Nanobody candidates against an archaeal RNA polymerase subunit, one question at a time

The target is DNA-directed RNA polymerase subunit M from Acidianus, possibly one domain of it: MTNKKEKRTAIITQSDFLYGICVFRGQFLEHLFLDKNKDKLINSFKTSSIYNEVNTFDEDPLLKSICQNILDKLSQKINKIKS
The starting nanobody, numbered straight along its chain: QVQLVESGGGPVEAGGSLRLSCAASGRTSRVKSMAWFRQAPGKEREFLSVLRWIDGATSIADSVKGRFTMSRDPAKITVYLQMNGLKPEDTAVYYCAATSINIYGYYEDPELYDDWGQGTQVTVSS

In silico complex, binder last:
Amino acid sequence: MTNKKEKRTAIITQSDFLYGICVFRGQFLEHLFLDKNKDKLINSFKTSSIYNEVNTFDEDPLLKSICQNILDKLSQKINKIKS
Amino acid sequence: QVQLVESGGGPVEAGGSLRLSCAASGRTSRVKSMAWFRQAPGKEREFLSVLRWIDGATSIADSVKGRFTMSRDPAKITVYLQMNGLKPEDTAVYYCAATSINIYGYYEDPELYDDWGQGTQVTVSS
């Protein structure tokens, strides 16, 4: 009757100056937290309602690769715009 | 795929107001954030505002803060851009964009948005 919810996995990564937390539902990226300051990033995530919904903090190689690629693209674009 | 249709553009006198609409259709259950951008001839696409559906939170670019306001229709996947105090430099094509990601910070990057409307022209005469 009630289906089990898909697990939410948080991946924390960095590309150059940019820190990110990707929150996946299964393999689908659902939430993306970004900041240049790691402490501010973590605080934003922990004070959000999303933190309470995360089931695991696993280092899934696929999810880490997806998250890393997103941050690599964003940090490159931000550097280009700001420089 | 999500289809986005902007409307409400047109000519307007300086100091005037316009309200743009963007209606989403198709796989709208996948829409998590919607944004407004604009592009004037010979210029780069400029971020204006974003709305996150999960909590209704909005952010607006400093360049239009106080004049532009983003809102939504709670009954359907539709967002609005209320533009007040329009100036000739607001003349541009205005684009609606959508993504399947709830974004927190750095939402100005067009690469974060999966689907785009064809745009609606706003022309502000002096």
All structures and binding effects described here are computational predictions, not measurements.

Take the starting nanobody as the reference. The first candidate carries I54→R/E111→L: position 54 is in CDR2, position 111 in the long CDR3. What does the pair do?

Result: it is predicted to bind better, and it becomes the reference. The binder's I54 has only slight contact with the target's H31 and I50, whereas R54 hydrogen-bonds to the target's S49. At 111, the glutamate's salt bridge with the target's K77 disappears, and the leucine rests against K73 instead. A likely reason is that arginine offers a polar partner to S49 where isoleucine could not, though the pair was tested together and the gain cannot be divided.

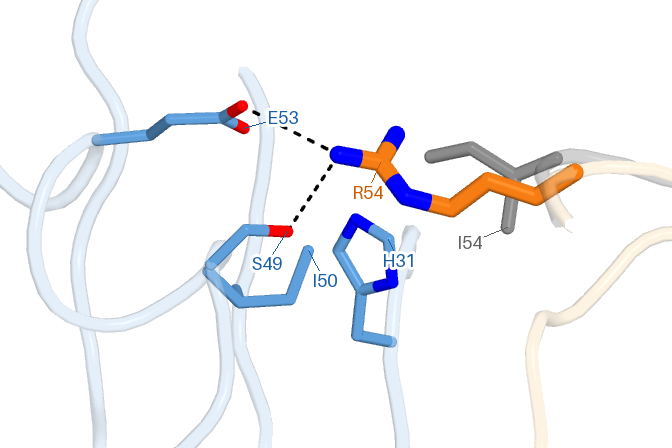
Mutation I54→R, with the old side chain in gray, the new one in orange and the target's H31, S49, I50 and E53 in blue. Throughout, dashed lines are the polar contacts of just the one model drawn; only those that persist from model to model count as bonds in the text.

Now look at two CDR3 residues, with I101→R/Y106→N. How does the interface take a charge at 101 and a small polar group at 106?

Result: this candidate is predicted to bind far worse, so the reference stays. In the reference, the binder's I101 lies against L29 and H31 of the target, and Y106 covers L34 and I78. The model finds no reliable placement for the variant, so its new contacts cannot be read. Perhaps polar side chains are a poor exchange for greasy ones beside leucine and isoleucine, but the two mutations cannot be separated.

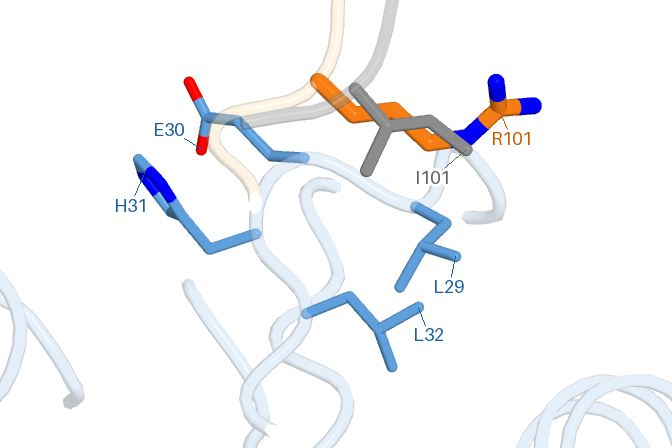
Mutation I101→R beside the target's L29, E30, H31 and L32.

What if 101 becomes a histidine and the neighboring tyrosine loses its ring, as in I101→H/Y104→V?

Result: the candidate is predicted to bind far worse, and the reference is unchanged. Y104 of the binder is busy: its side chain hydrogen-bonds to the target's H31 and packs against H31 and F33, while its backbone pairs with L32 and L34. I101 contributes contact with L29 and H31. With the variant's position uncertain, the loss can only be inferred. Valine has neither the hydroxyl nor the ring of tyrosine, which may matter here, alongside whatever the histidine costs.

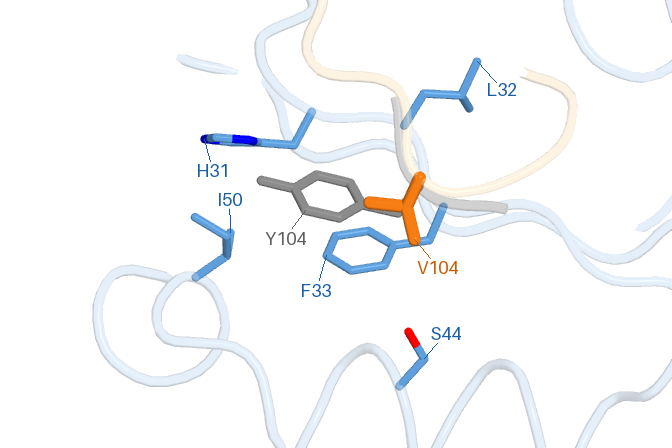
Mutation Y104→V, laid onto the earlier design's pose, near the target's H31, L32, F33, S44 and I50.

Suppose both CDR3 tyrosines give way to flexible or branched greasy side chains: Y104→I/Y106→M. Is greasiness enough?

Result: the candidate is predicted to bind worse, though not drastically so, and the reference holds. The tyrosines being replaced reach different parts of the target, H31 and F33 from position 104, L34 and I78 from position 106. The new arrangement is not dependable enough to list replacements. One inference is that isoleucine cannot renew the side-chain hydrogen bond to H31; how much the methionine adds to the loss is unknown.

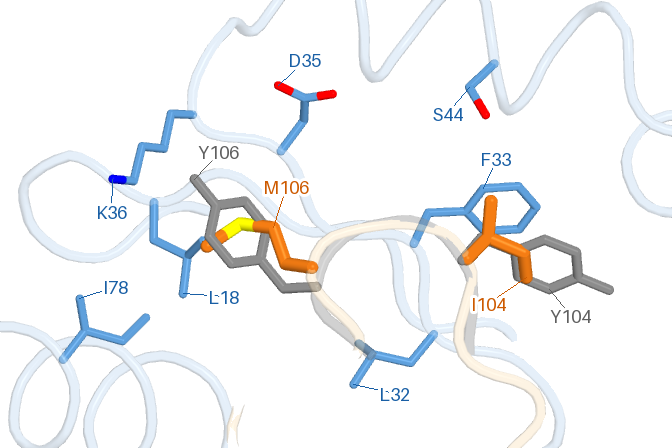
Mutations Y104→I and Y106→M, with the target's L18, L32, F33, D35, K36, S44 and I78.

Next comes Y106→W/L112→I. One mutation enlarges an aromatic side chain; the other merely reshapes an aliphatic one. Does the interface accept them?

Result: it is predicted to bind far worse, and the reference remains. Before the change, the binder's Y106 touches the target's L34 and I78, and L112 sits on the target's L74. Afterward the model gives no trustworthy pose. Tryptophan is bulkier than tyrosine and may not fit beside L34 and I78, but isoleucine is about the size of leucine, and the contacts do not show which mutation does the harm.

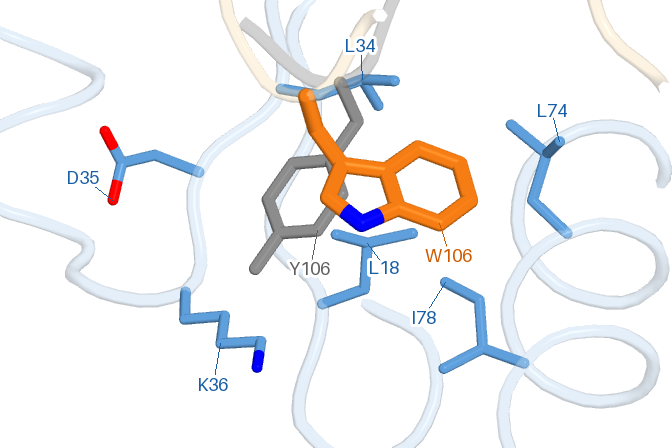
Mutation Y106→W near the target's L18, L34, D35, K36, L74 and I78.

Can the same tryptophan work if 104 turns small and polar? The candidate is Y104→N/Y106→W.

Result: it is predicted to bind worse, and the reference is kept. The starting point is again Y104 on the target's H31 and F33, with Y106 on L34 and I78. The variant's own contacts remain unresolved. Asparagine can still form hydrogen bonds, but it lacks the aromatic surface of tyrosine, a plausible part of the loss. The tryptophan may share the blame.

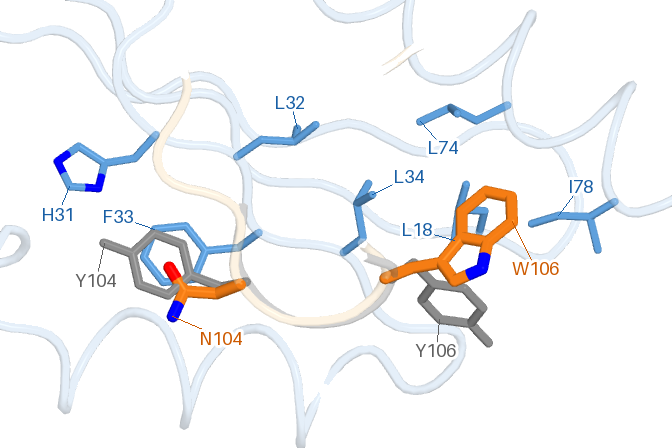
Mutations Y104→N and Y106→W, with the target's L18, H31, L32, F33, L34, L74 and I78.

Position 112 can be asked about on its own. What does L112→Y do, putting an aromatic ring where a leucine meets the target's L74?

Result: the candidate is predicted to bind worse, so the reference stands. The binder's L112 packs against L74, and the model cannot say with assurance where the tyrosine would go. Tyrosine is larger and carries a polar hydroxyl, so it may suit this leucine-facing spot less well. Here, at least, there is no second mutation to confuse the reading.

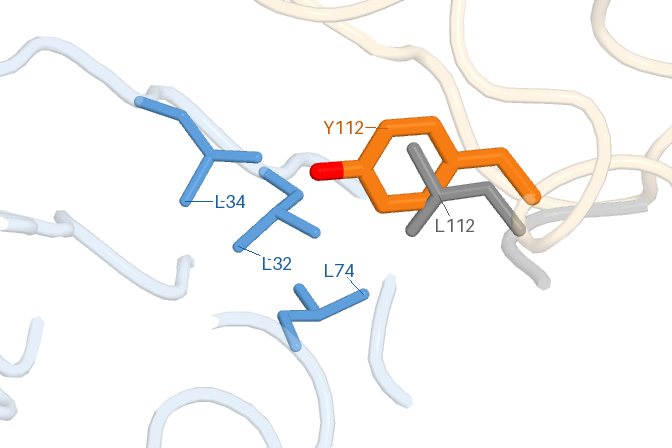
Mutation L112→Y beside the target's L32, L34 and L74.

Now one side chain is added and another removed: G105→I/L111→G. Can new contact at 105 make up for what goes at 111?

Result: it is predicted to bind worse, and the reference does not change. I105 of the binder does gain ground, packing on the target's F33, L34 and S44 where the glycine has only a slight touch on L34. But G111 gives up the leucine's contact with K73, keeping only faint contact with K77 and I81. Elsewhere, backbone hydrogen bonds from N102 to E30 and from Y104 to L34 are lost. The likely lesson is that added packing does not pay for losses elsewhere, though neither mutation can be singled out.

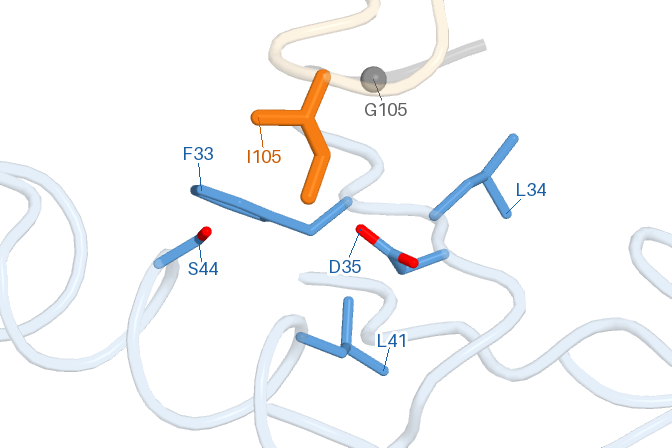
Mutation G105→I near the target's F33, L34, D35, L41 and S44.

What if a charge is removed at 109 and an aromatic ring is placed at 111, with D109→N/L111→F?

Result: the candidate is predicted to bind better and becomes the new reference. The binder's D109 has a salt bridge with K77 and packs on L74 and K77. N109 gives that up, but its side chain hydrogen-bonds to the backbone of L74 and it packs on L74 and I78. F111 keeps the leucine's contact with K73 and adds L74. Y106 also gains a backbone hydrogen bond with L34. The larger ring at 111 probably helps by covering more of the target, but the asparagine may deserve some of the credit.

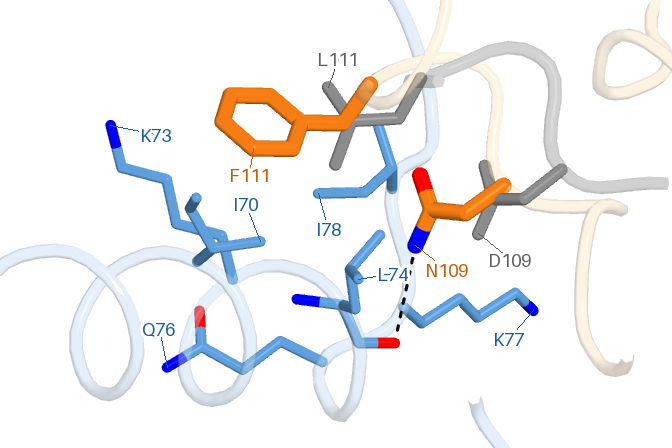
Mutations D109→N and L111→F, with the target's I70, K73, L74, Q76, K77 and I78.

With phenylalanine now at 111, is a still larger aromatic side chain welcome? The single mutation is F111→W.

Result: it is predicted to bind better, and the reference moves forward again. The binder's F111 covers the target's K73 and L74; W111 covers both and adds I70 and K82. Two further contacts appear, a salt bridge from D114 to K82 and packing of W116 on I81. The inference is simple: tryptophan's broader surface spans more of this patch. Since nothing else was changed, the predicted gain belongs to this mutation.

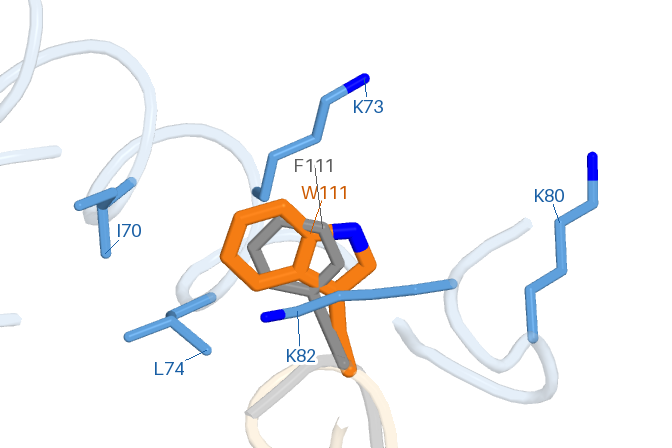
Mutation F111→W near the target's I70, K73, L74, K80 and K82.

Could leucine return to 111 if CDR1 is adjusted too? Consider V31→I/W111→L.

Result: the candidate is predicted to bind far worse, and the reference is retained. Position 31 of the binder has no steady contact with the target before or after. At 111, by contrast, packing on I70, K73, L74 and K82 shrinks to a light touch on K73 and L74. Contacts also vanish from E44 to N79, R54 to H31 and I101 to L32. The smaller leucine probably leaves much of the patch uncovered, although the mutation at 31 cannot be cleared entirely.

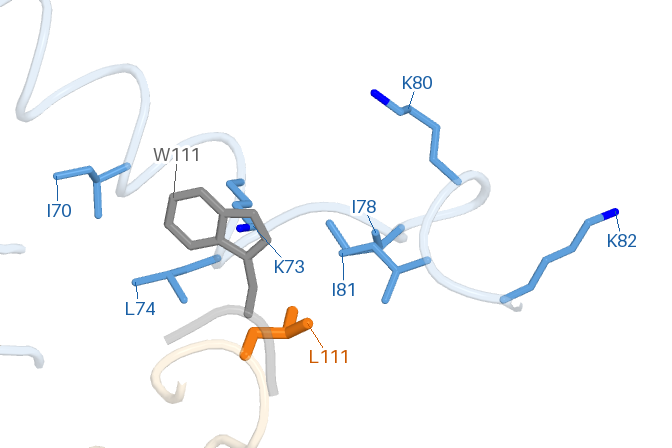
Mutation W111→L, with the target's I70, K73, L74, I78, K80, I81 and K82.

What about a residue that does not touch the target at all? T99→S sits near the start of CDR3 and removes a single methyl group.

Result: it is predicted to bind far worse, so the reference is unchanged. Neither the threonine nor the serine has a steady contact with the target, and the contacts do not explain so large a drop. An effect on the loop's own shape is possible, but nothing here demonstrates it.

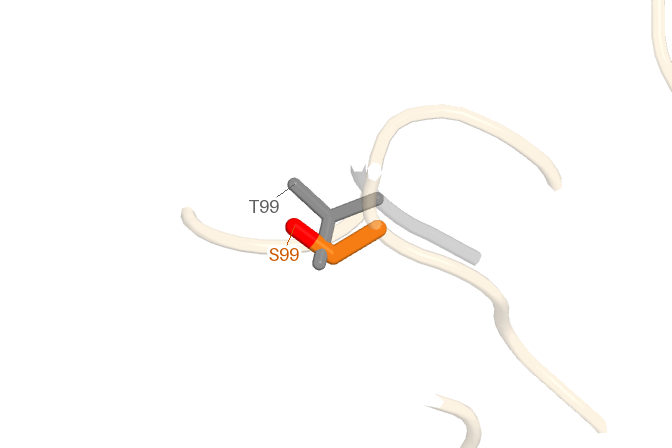
Mutation T99→S, with no target residue close enough to be drawn.

Return to 101, this time with one mutation only: I101→R. Is arginine tolerated when Y106 is left alone?

Result: the candidate is predicted to bind far worse, and the reference remains in place. The binder's I101 packs on L29, H31 and L32 of the target. With arginine the whole pose differs: R101 packs on Y51, N55 and F57, and its side chain hydrogen-bonds to the backbone of V54. So the arginine finds partners, but in another arrangement. A charged side chain is probably ill suited to the greasy surroundings that isoleucine occupies in the reference.

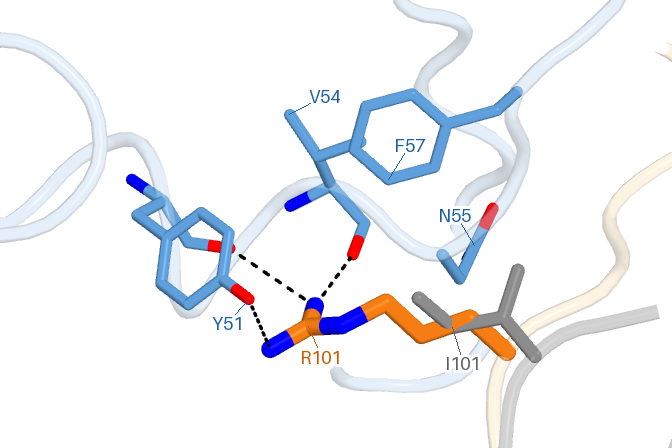
Mutation I101→R, with the old binder laid onto the new pose and the target's Y51, V54, N55 and F57 drawn.

Does the proline in CDR3 matter? P110→Q replaces it with a flexible polar residue, between N109 and W111.

Result: it is predicted to bind far worse, and the reference carries on. The binder's P110 only grazes I78, K80 and I81, and Q110 has no steady contact at all. Y106 picks up D35 and I78, yet W111 loses K82, I101 loses L32 and E44 loses N79. Proline restricts the backbone in a way glutamine does not, so the loop may be less well held for its neighbors.

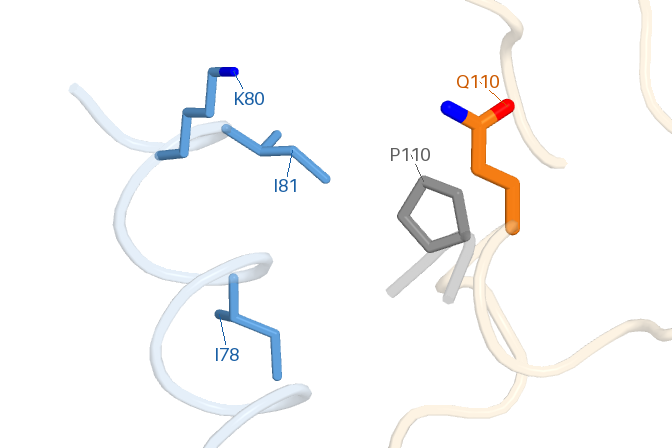
Mutation P110→Q near the target's I78, K80 and I81.

Position 112 comes up again, now made small and polar by L112→S. What becomes of its place on L74?

Result: the candidate is predicted to bind far worse, leaving the reference as it is. The leucine's contact with the target's L74 is the one at stake, and the serine variant has no pose firm enough to interpret. Serine has little greasy surface to offer another leucine, which is a reasonable explanation for the loss.

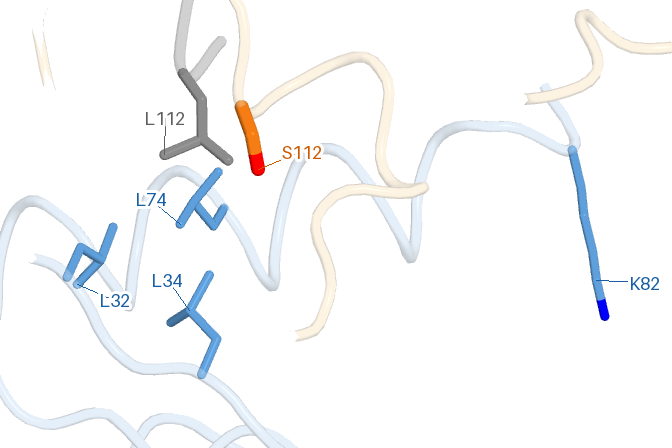
Mutation L112→S, with the target's L32, L34, L74 and K82.

Would more greasy surface help at both ends of the loop? S100→L/N109→L tests the idea.

Result: it is predicted to bind far worse, and the reference is not replaced. L100 touches the target's L29 as lightly as S100 does. At 109, the side-chain hydrogen bond to the backbone of L74 and the packing on L74 give way to packing on I78. Y106 and W111 gain some contacts, while E44, R54 and I101 each lose one. Leucine's side chain cannot form the hydrogen bond that asparagine makes, a probable cost, though the mutation at 100 may contribute.

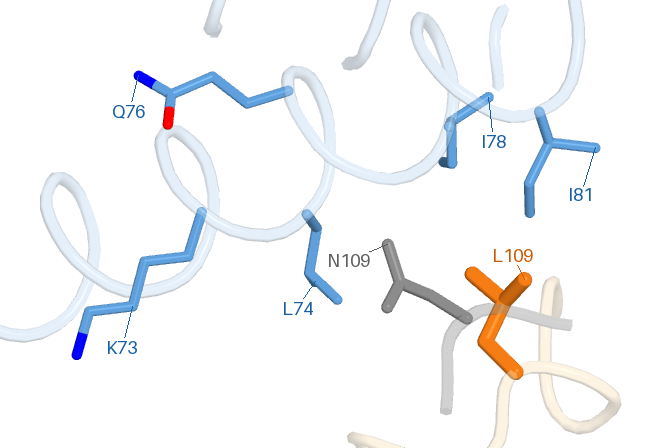
Mutation N109→L near the target's K73, L74, Q76, I78 and I81.

Next, two CDR3 residues are trimmed: I103→G/P110→A. Both have only light contact with the target, so how much can they matter?

Result: the candidate is predicted to bind far worse, and the reference stays put. I103 of the binder brushes L32, and P110 brushes I78, K80 and I81. No dependable pose emerges for the variant. Such small contacts do not account for the size of the drop. Glycine is more flexible than isoleucine, so a looser loop is one possibility, but the two mutations remain entangled.

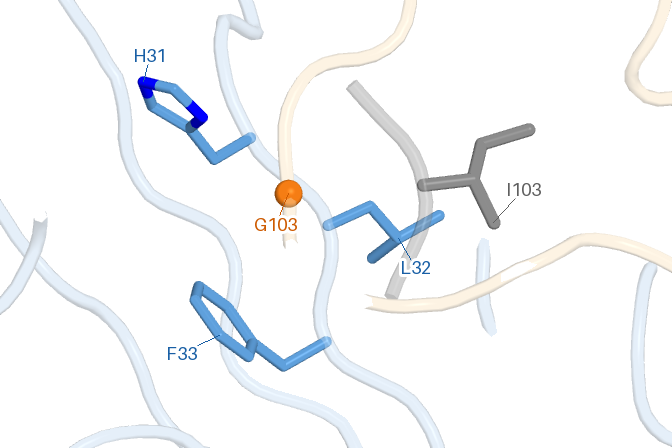
Mutation I103→G, laid onto the earlier design's pose, near the target's H31, L32 and F33.

A gentler trim at 103 can be paired with a larger side chain at 105: I103→V/G105→I. Does this combination fare differently?

Result: it is predicted to bind far worse, with the reference still in force. In that reference the binder's I103 lightly meets L32 and G105 lightly meets L34. The variant cannot be placed with confidence, so any new contacts are unknown. Isoleucine may bring too much bulk to the glycine's position, but the valine could also play a part.

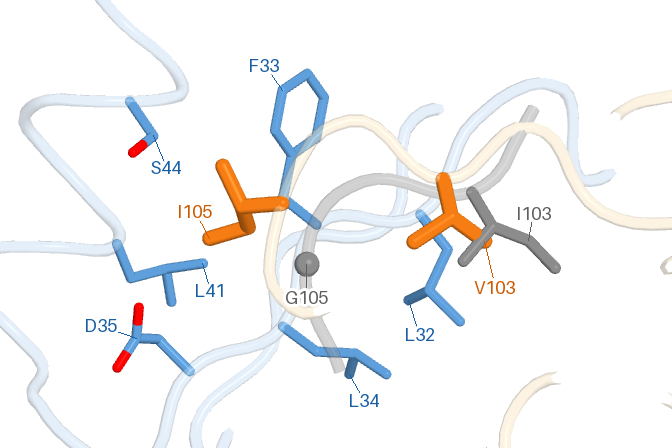
Mutations G105→I and I103→V, with the target's L32, F33, L34, D35, L41 and S44.

Finally for Y104, what does asparagine do when it is the only mutation? The candidate is Y104→N.

Result: it is predicted to bind far worse, and the reference is kept. The binder's Y104 now packs on H31, F33 and I50, holds its side-chain hydrogen bond to H31, and pairs through its backbone with L32 and L34. The asparagine variant yields no pose to rely on. Losing the aromatic ring is the likeliest cost, and this time no partner mutation clouds the result.

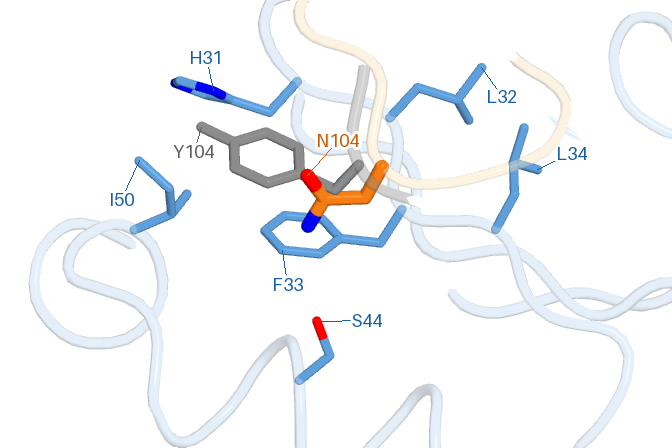
Mutation Y104→N, laid onto the earlier design's pose, near the target's H31, L32, F33, L34, S44 and I50.

The overall best is therefore the reference with I54→R, D109→N and E111→W relative to the start, and it is predicted to bind far better than the starting nanobody: QVQLVESGGGPVEAGGSLRLSCAASGRTSRVKSMAWFRQAPGKEREFLSVLRWRDGATSIADSVKGRFTMSRDPAKITVYLQMNGLKPEDTAVYYCAATSINIYGYYENPWLYDDWGQGTQVTVSS

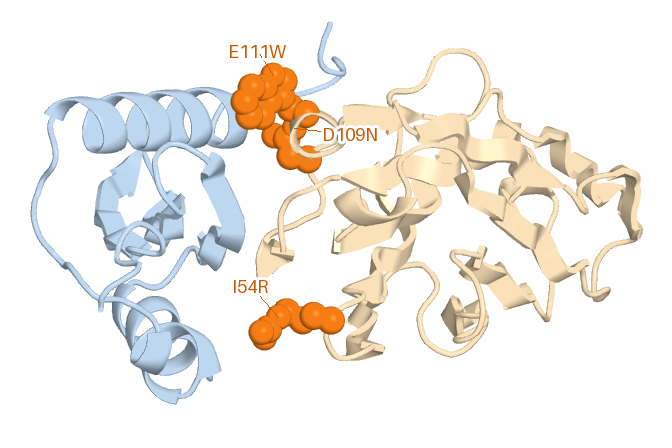
The whole final complex, with the target in pale blue, the binder in pale orange and the side chains that differ from the start as orange spheres.

What does this target want from a binder? The predictions favor a CDR3 that runs along the target's strand from L29 to L34 and also covers the patch formed by I70, K73, L74 and K82. Along the strand, the binder's position 101 wants a greasy side chain: arginine fails there alone, and histidine fails in company. Position 104 wants tyrosine, whose ring and hydroxyl both find partners; asparagine fails alone, and valine and isoleucine fail in pairs. N102 adds backbone pairing with E30 and L32, but it was never varied.

On the second patch, position 111 favors a broad aromatic side chain. Tryptophan's advantage over phenylalanine is isolated; the poor showings of glycine and leucine come from pairs. Position 112 favors leucine against L74, since tyrosine and serine each fail alone. At 109, asparagine looks better than aspartate or leucine, and at 54 arginine looks better than isoleucine, but all of those comparisons involve a second mutation.

The predictions advise against disturbing T99 or P110, even though neither makes much contact. They also give no support for changing Y106, I103 or G105, where every attempt was paired and every one lost. A new contact is not a gain in itself: it has to come without giving up the strand pairing or the cover over L74.